User: The target is the lysozyme inhibitor LprI-like N-terminal domain-containing protein from Lysobacter, possibly one domain of it: MTRPSYDHCLEQTEGVTPAIQECVDTEYEYQDKRLNDAYKALLTKLPQERHDGLREQQRAWIKKRDADCDTGPEPGQGQTLEANACLVDMTAARAGELEAMLAGA
The starting nanobody, numbered sequentially like the target, is: QVQLQESGGGLVQAGGSLTLSCAVSGLSLRYLTMGWFRQAPGKEREFVAAIDRSGGSTYYTDSVKGRFTISRDNAKNTVFLQMNSLKPEDTAVYYCAARPEDDPDTFYDVDGYDYWGQGTQVTVSS

Here is the predicted structure of the unmutated complex.
């Protein structure tokens, strides 16, 4: 789940592309850290036999994110912005999934 | 799409130096663990060096320790491998590799990286 501050940031941009990109970049930084922290915590907490399965799931998720957020060749500014927002949303969702796994461990 | 492009390879005499560069596009370097691997003729691709996402930790295979330095420039979205005191046994194709995961137990593992460059040839003559 993305943060309420992300929604608030987007509301204040009035559709100005550089301002939207700033909101997206800030939220991506937060969600990326959130995901990576959960992933590392899982590798610490789970028994060794489960580590390869987690790594395979993460690499499969990366392929899915890249495919779902793909702009194709030579994207325009708007397509790049949409791709970056897609990365935020997918990263936030995955972070939540990993945090749920961590809580159940 | 994350893409990696190596440059800076070439022919050098033993004892010489080269700097390899890896230009990254499609994602900021600060979200990626970066590695360098190499493959000599008839051998498997092997780990050379890695740098974590923050740039605070670097890792080297024993045979290059003290001679090679991995570094990053986030403003240029570029990773470097400074290679000094080169030996003929350093002759190989050098590959840049990247992954989003910060997993210190597998930075040496070829199978742990998601994005790869096409490679750049380094040849060290006697």
């Amino acid at each position: 789940m993305t943060r309420p501050s992300y929604d608030h940031c987007l509301e204040q941009t009035e559709g100005v592309t550089p301002a939207i990109q700033e909101c997206v970049d800030t939220e991506y930084e937060y969600q990326d850290k959130r995901l990576n922290d959960a992933y590392k915590a899982l590798l610490t907490k789970l028994p060794q036999e489960r580590h390869d399965g987690l790594r395979e799931q993460q690499r499969a998720w990366i392929k899915k994110r890249d495919a779902d957020c793909d702009t194709g060749p030579e994207p325009g500014q708007g397509q790049t912005l949409e791709a970056n927002a897609c990365l935020v949303d997918m990263t936030a969702a995955r972070a939540g999934e990993l945090e749920a796994m961590l809580a159940g461990a | 799409q994350v893409q990696l492009q190596e440059s800076g390879g070439g022919l050098v005499q033993a004892g010489g130096s080269l700097t390899l560069s890896c230009a990254v596009s499609g994602l900021s370097l600060r979200y990626l663990t970066m590695g360098w691997f190499r493959q000599a003729p008839g051998k498997e691709r092997e780990f050379v060096a890695a740098i974590d996402r923050s740039g605070g930790s670097t890792y080297y295979t024993d045979s290059v320790k003290g001679r090679f330095t991995i570094s990053r420039d986030n403003a240029k979205n570029t990773v470097f491998l400074q290679m000094n005191s080169l030996k003929p046994e350093d002759t190989a194709v050098y590959y840049c590799a990247a992954r989003p995961e910060d997993d210190p137990d597998t930075f040496y593992d070829v199978d742990g990286y998601d994005y790869w460059g096409q490679g750049t040839q380094v040849t060290v003559s006697s």
Every structure and binding outcome here comes from prediction, with nothing measured.

Which direction does predicted binding move with p.Asp102Glu, p.Asp103Ser and p.Asp114Ser in the nanobody?

Model: Sharply downward, by prediction. These CDR3 aspartates all touch the target: Asp102 and Asp103 form salt bridges with target Lys40 and Arg55, respectively, and Asp114 rests against target Ile62. Lengthening one acid and removing two may upset that pairing, but the candidate has no reliable pose to inspect.

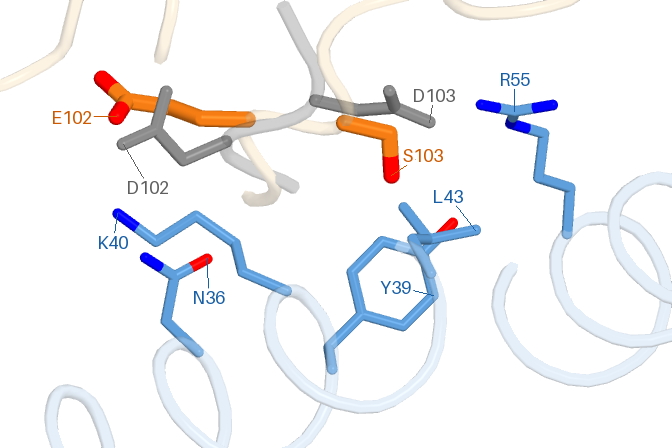
Changes p.Asp103Ser and p.Asp102Glu are overlaid on the earlier pose near target Lys40 and Arg55, with old side chains gray, new ones orange and target residues blue. These views use one predicted model apiece and draw its polar contacts as dashes; the text goes by what most predictions agree on, which may be fewer bonds.

User: Is the candidate with p.Asp102Tyr and p.Tyr115Leu better, worse or tied?

Model: Predicted to be far worse than the start, with no dependable pose. In CDR3, tyrosine at 102 lacks the charge that pairs with target Lys40, and leucine at 115 has no hydroxyl to offer target Asp66. Either loss could matter.

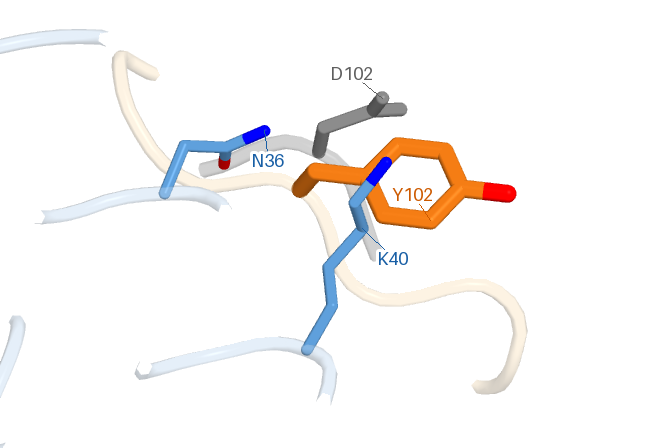
Change p.Asp102Tyr is overlaid on the earlier pose beside target Asn36 and Lys40.

User: Is weaker binding predicted with p.Tyr31Lys and p.Asp102Thr?

Model: Yes, much weaker binding is predicted. Tyr31 in CDR1 lies against target Tyr28, Glu29 and Asp32. Lysine might suit those acids, but it gives up the broad ring, while threonine at 102 removes the charge facing target Lys40. The new placement is uncertain.

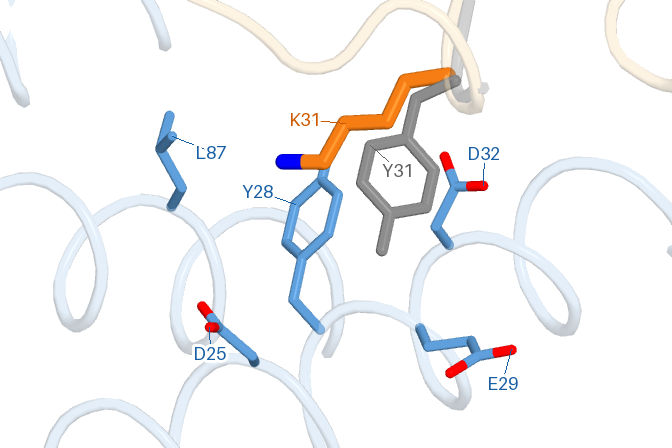
Change p.Tyr31Lys is overlaid on the earlier pose near target Tyr28, Glu29 and Asp32.

User: Which way does modelled binding move with p.Asp103Glu and p.Asp114Glu?

Model: Steeply downward in the prediction. The original CDR3 aspartates meet target Leu43 and Arg55 from position 103, and target Ile62 from 114. Both changes preserve charge, so the extra length may be the problem, though no trustworthy pose shows how.

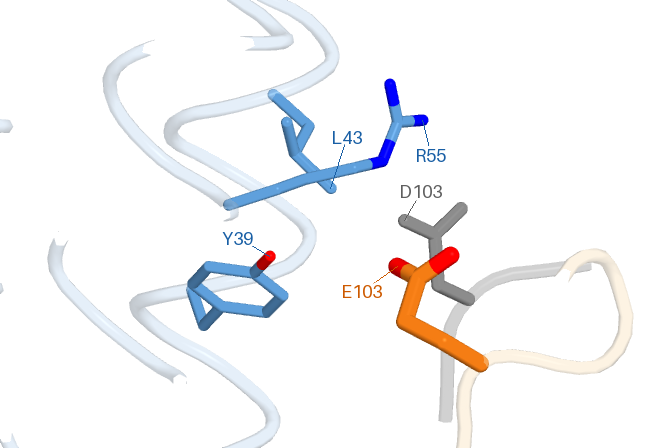
Change p.Asp103Glu appears with target Tyr39, Leu43 and Arg55.

User: Tag p.Asp103Glu with p.Thr106Tyr as better, worse or a tie.

Model: Much worse, as computed, so the start remains the best design so far. Asp103 and Thr106 in CDR3 both contact target Arg55. A longer acid and a bulky ring could crowd that spot, but the candidate's pose is unresolved.

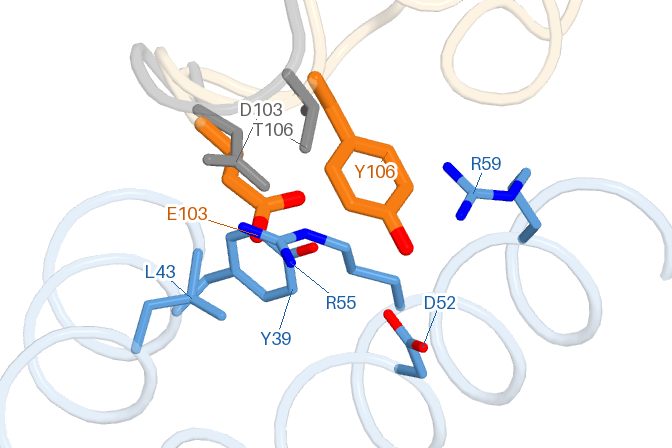
Changes p.Asp103Glu and p.Thr106Tyr are overlaid on the earlier pose around target Leu43 and Arg55.

User: Is p.Ser28Pro with p.Asp109Arg expected to bind less well than the best design so far?

Model: No, much better binding is expected, and both changes carry forward. Asp109 in CDR3 has no lasting contact, whereas arginine forms a salt bridge with target Asp52, despite the positive target Arg55 nearby. Binder Glu101 and Asp114 gain bridges to target Arg59, while binder Asp102 loses its own to target Lys40. Position 28 in CDR1 makes no steady contact either way, but proline may stiffen the loop, so neither change earns sole credit.

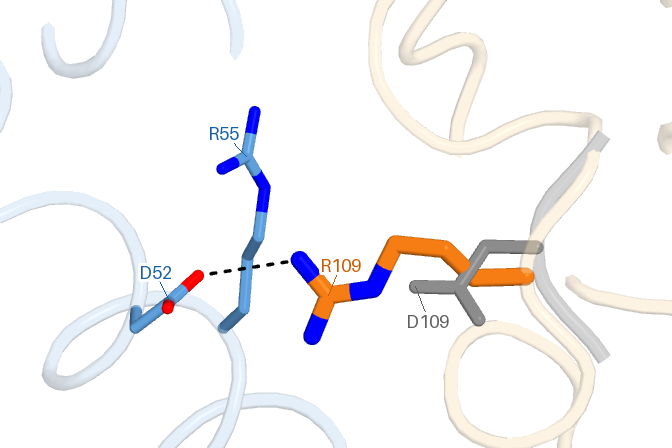
Change p.Asp109Arg is shown with target Asp52 and Arg55.

User: Where does computed binding go with p.Arg53Tyr and p.Arg109Lys?

Model: Far downward, by prediction. In CDR2, Arg53's salt bridge with target Asp32 gives way to tyrosine hydrogen bonds with target Asp32 and Asn36. In CDR3, the shorter Lys109 stays positive but fails to hold target Asp52. Losing both charge pairs plausibly explains the drop.

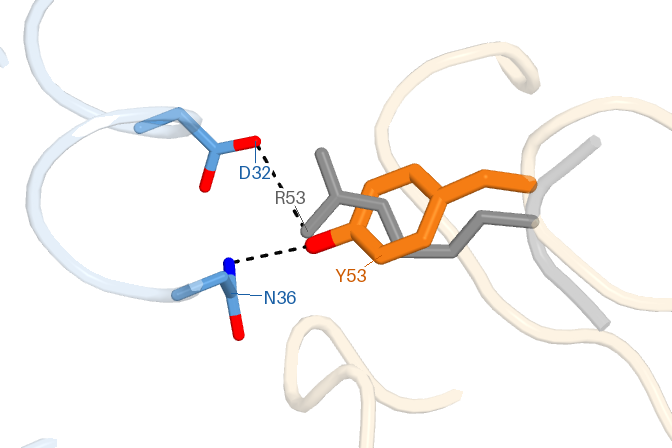
Change p.Arg53Tyr appears beside target Asp32 and Asn36.

User: Better, worse or a tie for p.Asp114Trp with p.Tyr115Phe?

Model: Predicted to be far worse, with no convincing pose. At the end of CDR3, tryptophan puts a large neutral ring where an acid pairs with target Arg59. Phenylalanine removes the hydroxyl that probably supplies the hydrogen bond to target Asp66.

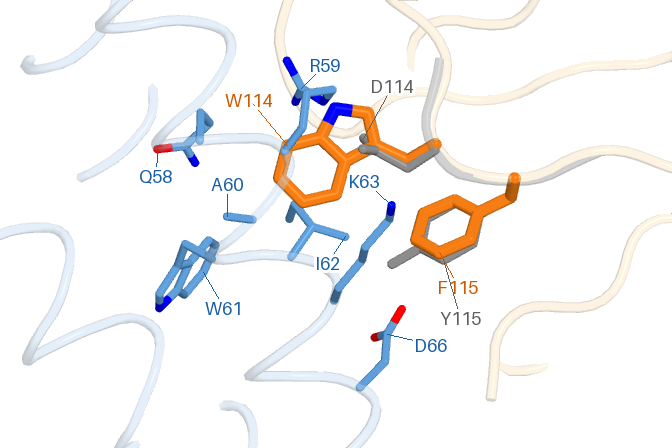
Changes p.Asp114Trp and p.Tyr115Phe are overlaid on the earlier pose near target Arg59, Ile62 and Asp66.

User: Is weaker binding expected from p.Leu27Ile, p.Tyr31Ile and p.Gly112Tyr?

Model: Yes, far weaker binding is expected. Leu27 and Tyr31 in CDR1 both lean on target Tyr28, and isoleucine's early branching may fit there poorly. Gly112 in CDR3 only grazes target Arg59 and may lack room for a ring. Without a reliable pose, these remain guesses.

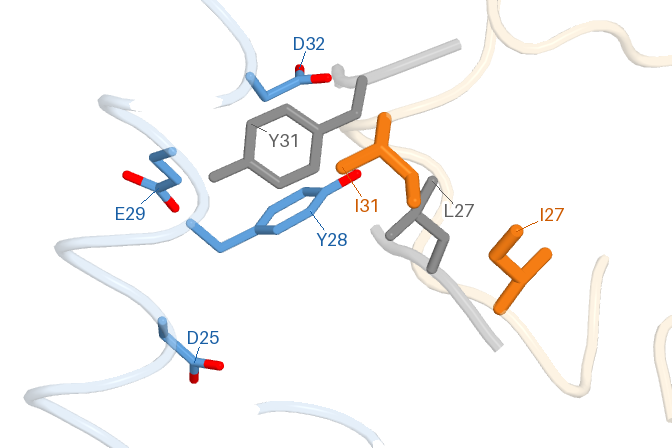
Changes p.Tyr31Ile and p.Leu27Ile appear with target Tyr28, Glu29 and Asp32.

User: Which direction does modelled binding take with p.Pro100Ala, p.Glu101Met and p.Asp105Glu?

Model: Upward in the prediction, and all three CDR3 changes are kept. Met101 gives up glutamate's salt bridge with target Arg59 but adds target Leu35 and Asn36 to its packing against target Tyr39 and Gln58, suggesting that this patch suits a flexible, nonpolar chain. Glu105 forms a salt bridge with target Arg55, which the shorter aspartate only brushes. Ala100 keeps proline's contact with target Ile62, and binder Asp102 regains target Lys40. The contributions cannot be separated.

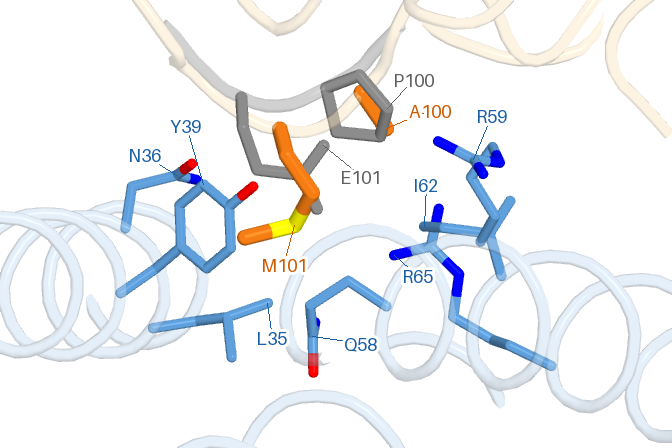
Changes p.Glu101Met and p.Pro100Ala appear among target Leu35, Tyr39, Gln58 and Ile62.

User: How would you tag p.Met101Leu, p.Asp103Glu and p.Asp114Met: better, worse or tied?

Model: Worse, as modelled. In CDR3, Leu101 trades target Leu35 and Asn36 for Ile62, which binder Met114 now scarcely reaches. Glu103 adds a salt bridge with target Arg59, but the pose shifts and CDR1 loses some packing on target Tyr28, Glu29 and Asp32. Those losses may outweigh the gain.

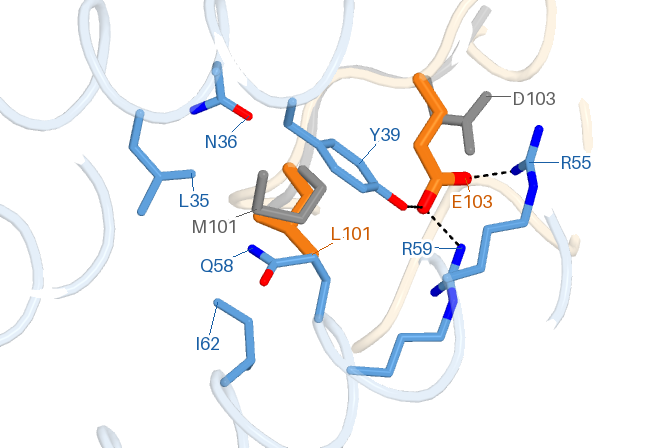
Changes p.Met101Leu and p.Asp103Glu appear with target Tyr39, Arg55 and Arg59.

User: Is weaker binding predicted with p.Tyr31Phe and p.Thr106Ser?

Model: Yes, weaker binding is predicted. Phe31 in CDR1 still meets target Tyr28, Glu29 and Asp32, and Ser106 in CDR3 still meets target Arg55. The binder sheds only a hydroxyl and a methyl group, and the contacts do not explain the decline.

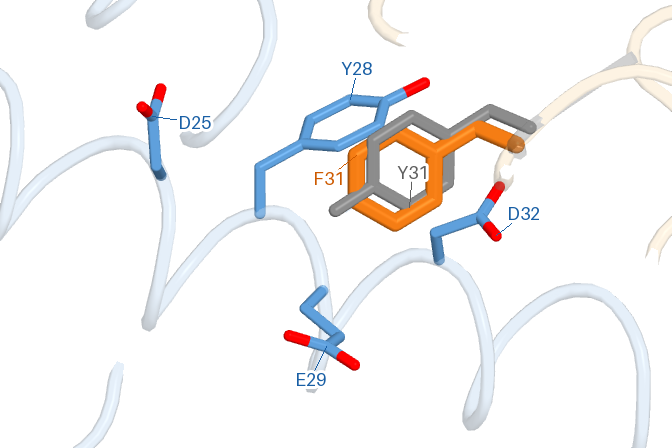
Change p.Tyr31Phe is shown beside target Tyr28, Glu29 and Asp32.

User: How does computed binding move with p.Tyr31Ser, p.Asp102Phe and p.Thr106Ser?

Model: Sharply downward, by prediction. The small Ser31 loses target Glu29, Phe102 keeps the backbone hydrogen bond to target Asn36 but cannot pair with target Lys40, and Ser106 hardly reaches target Arg55. Binder Arg109 also releases target Asp52. Thinner packing and lost charge pairs probably combine.

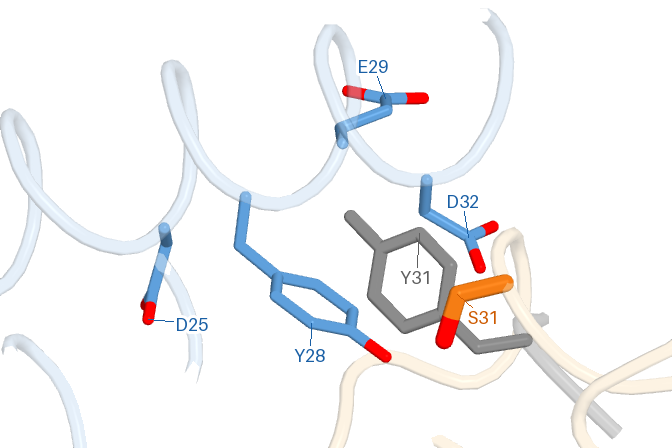
Change p.Tyr31Ser appears with target Tyr28, Glu29 and Asp32.

User: Is the candidate with p.Asp102Pro, p.Asp103Thr and p.Arg109Tyr better, worse or tied?

Model: Computed to be far worse, with an uncertain pose. These changes strip CDR3 of the charges that pair with target Lys40, Arg55 and Asp52, respectively. Proline may also distort the backbone where it bonds to target Asn36.

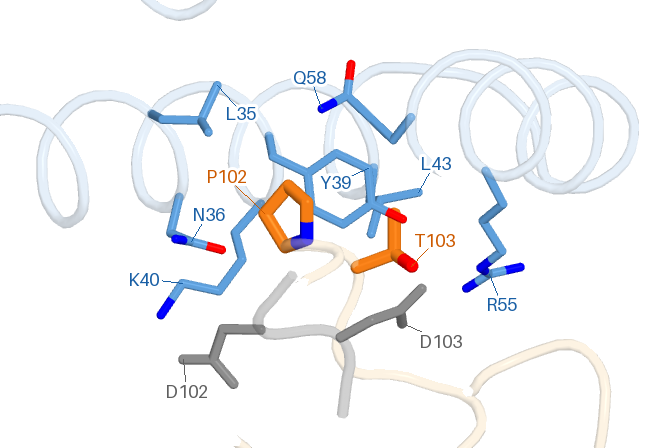
Changes p.Asp102Pro and p.Asp103Thr are overlaid on the earlier pose near target Asn36, Lys40 and Arg55.

User: Is a loss of binding expected with p.Tyr31His, p.Arg109Ser and p.Tyr115Gly?

Model: Yes, a large loss is expected. His31 preserves tyrosine's CDR1 packing and adds a hydrogen bond to target Glu29. In CDR3, however, Ser109 and Gly115 no longer hold target Asp52 and Asp66, presumably because they lack the reach.

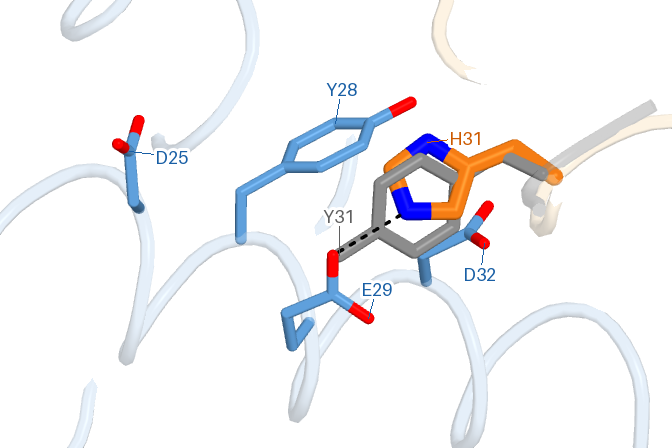
Change p.Tyr31His is drawn with target Tyr28, Glu29 and Asp32.

User: Which way does predicted binding go with p.Tyr31Trp and p.Asp114Glu?

Model: Downward, as modelled. Trp31 in CDR1 keeps target Tyr28 but loses target Glu29 and Asp32, and binder Leu27 slips off target Tyr28. Glu114 in CDR3 still touches target Ile62. The larger ring may fit this helix less well, although its effect is not isolated.

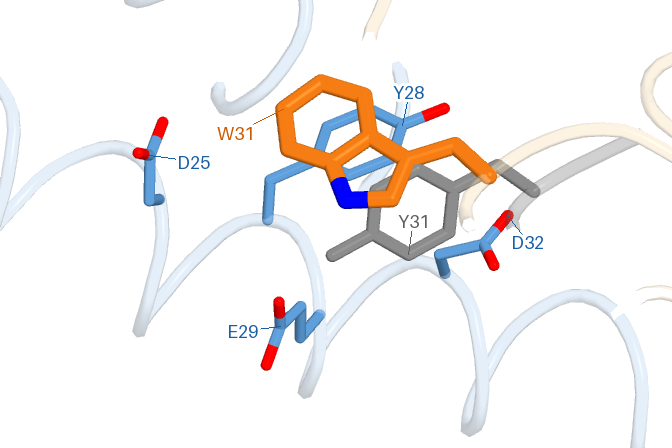
Change p.Tyr31Trp appears near target Tyr28, Glu29 and Asp32.

User: Tag p.Arg53Gln, p.Glu105Lys and p.Thr106Asn as better, worse or a tie.

Model: Far worse in the prediction. The salt bridges from CDR2 Arg53 to target Asp32 and from CDR3 Glu105 to target Arg55 vanish, and the nanobody sits differently. Gln53 now meets target Arg55, Lys105 meets target Asp66 and Leu87, and Asn106 meets target Tyr28 and Asp32. Reversing a charge beside target Arg55 may disfavor the earlier pose.

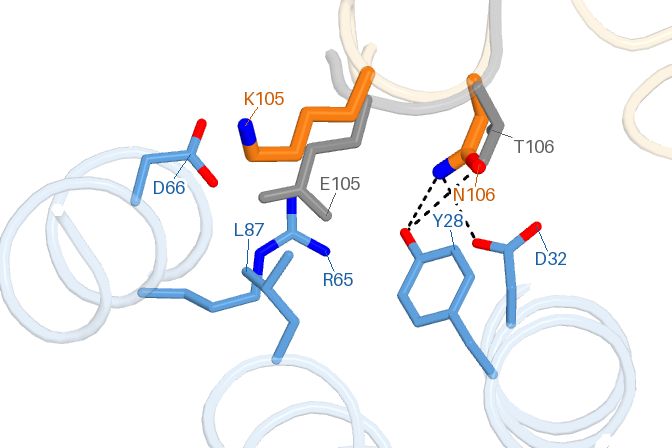
Changes p.Glu105Lys and p.Thr106Asn appear near target Tyr28, Asp32, Asp66 and Leu87, with the old binder overlaid on the new pose.

User: Is weaker binding expected with p.Met101Phe and p.Asp114Asn?

Model: Yes, much weaker binding is expected. In CDR3, Phe101 touches target Tyr39, Gln58 and Ile62 but, like leucine, misses target Leu35 and Asn36. A rigid ring may be unable to follow methionine's path. Asn114 drops a charge while staying against target Ile62.

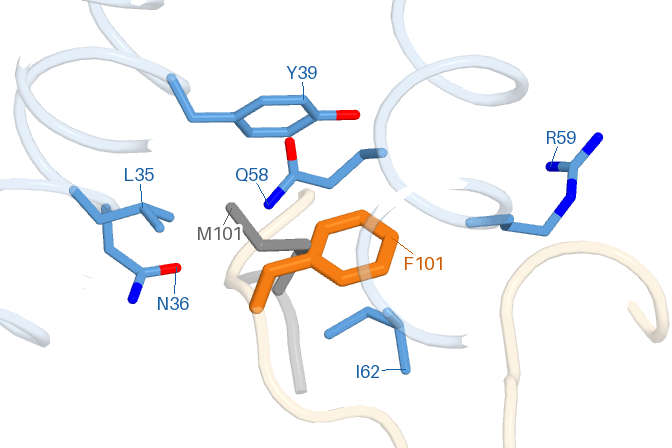
Change p.Met101Phe is shown among target Leu35, Tyr39, Gln58 and Ile62.

User: Which direction does modelled binding move with p.Thr33Ala, p.Arg99Met and p.Asp114Asn?

Model: Upward, by prediction, and all three are kept. Positions 33 in CDR1 and 99 in CDR3 have no persistent target contact before or after, and Asn114 stays on target Ile62. Binder Asp111 gains packing against target Arg59, while some packing on target Asn36 and Lys40 is lost. The contacts offer no clear explanation; an effect on loop shape is possible. Since Asn114 is tolerated here, Phe101 looks the likelier cause of the previous candidate's drop.

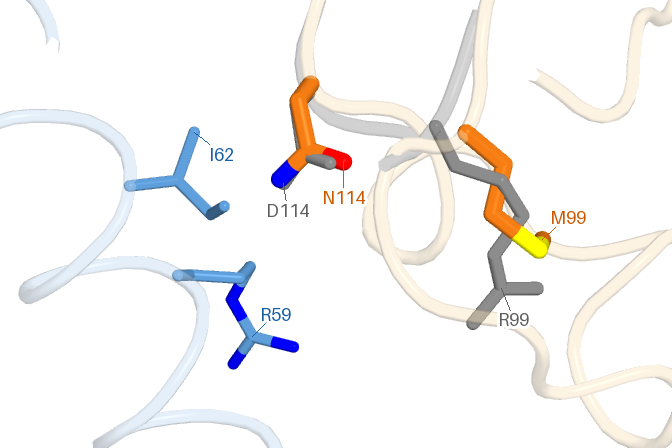
Changes p.Asp114Asn and p.Arg99Met appear with target Arg59 and Ile62.

User: Which design is best overall, and what does this target want from a binder?

Model: That last candidate is best, and is predicted to bind far better than the start: QVQLQESGGGLVQAGGSLTLSCAVSGLPLRYLAMGWFRQAPGKEREFVAAIDRSGGSTYYTDSVKGRFTISRDNAKNTVFLQMNSLKPEDTAVYYCAAMAMDDPETFYRVDGYNYWGQGTQVTVSS

It carries p.Ser28Pro, p.Thr33Ala, p.Arg99Met, p.Pro100Ala, p.Glu101Met, p.Asp105Glu, p.Asp109Arg and p.Asp114Asn.

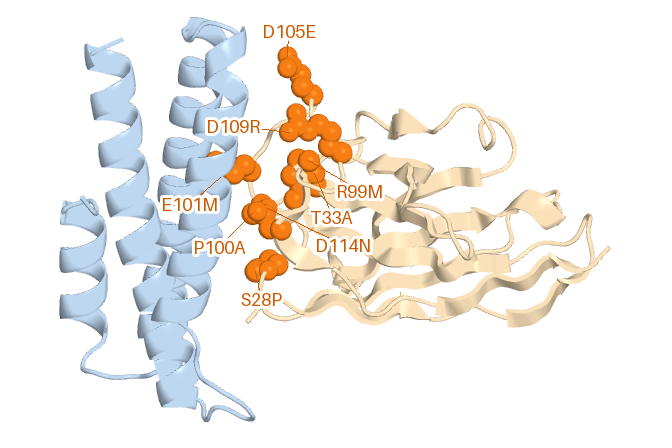
The whole final complex shows the target in pale blue and the binder in pale orange, with side chains that differ from the start as orange spheres.

The predictions favor a CDR3 that matches the charges on the target's helices: Asp102 for target Lys40, Asp103 and Glu105 for target Arg55, Asp111 for target Arg59, and Arg109 for target Asp52. They also favor a flexible, nonpolar Met101 against target Leu35, Tyr39 and Ile62, with compact residues at 100 and 114 beside that isoleucine and Thr106 on target Arg55. Around this center, binder Leu27 and Tyr31 cover target Tyr28, binder Arg53 pairs with target Asp32, and binder Tyr115 hydrogen-bonds to target Arg65 and Asp66.

They disfavor candidates that lengthen or neutralize the binder's aspartates at 102 and 103, replace its arginines at 53 and 109 or its tyrosines at 31 and 115, or put leucine or phenylalanine at 101. Because every candidate combines changes, these preferences are inferences, but even conservative swaps often fare poorly, suggesting that reach and shape matter alongside charge.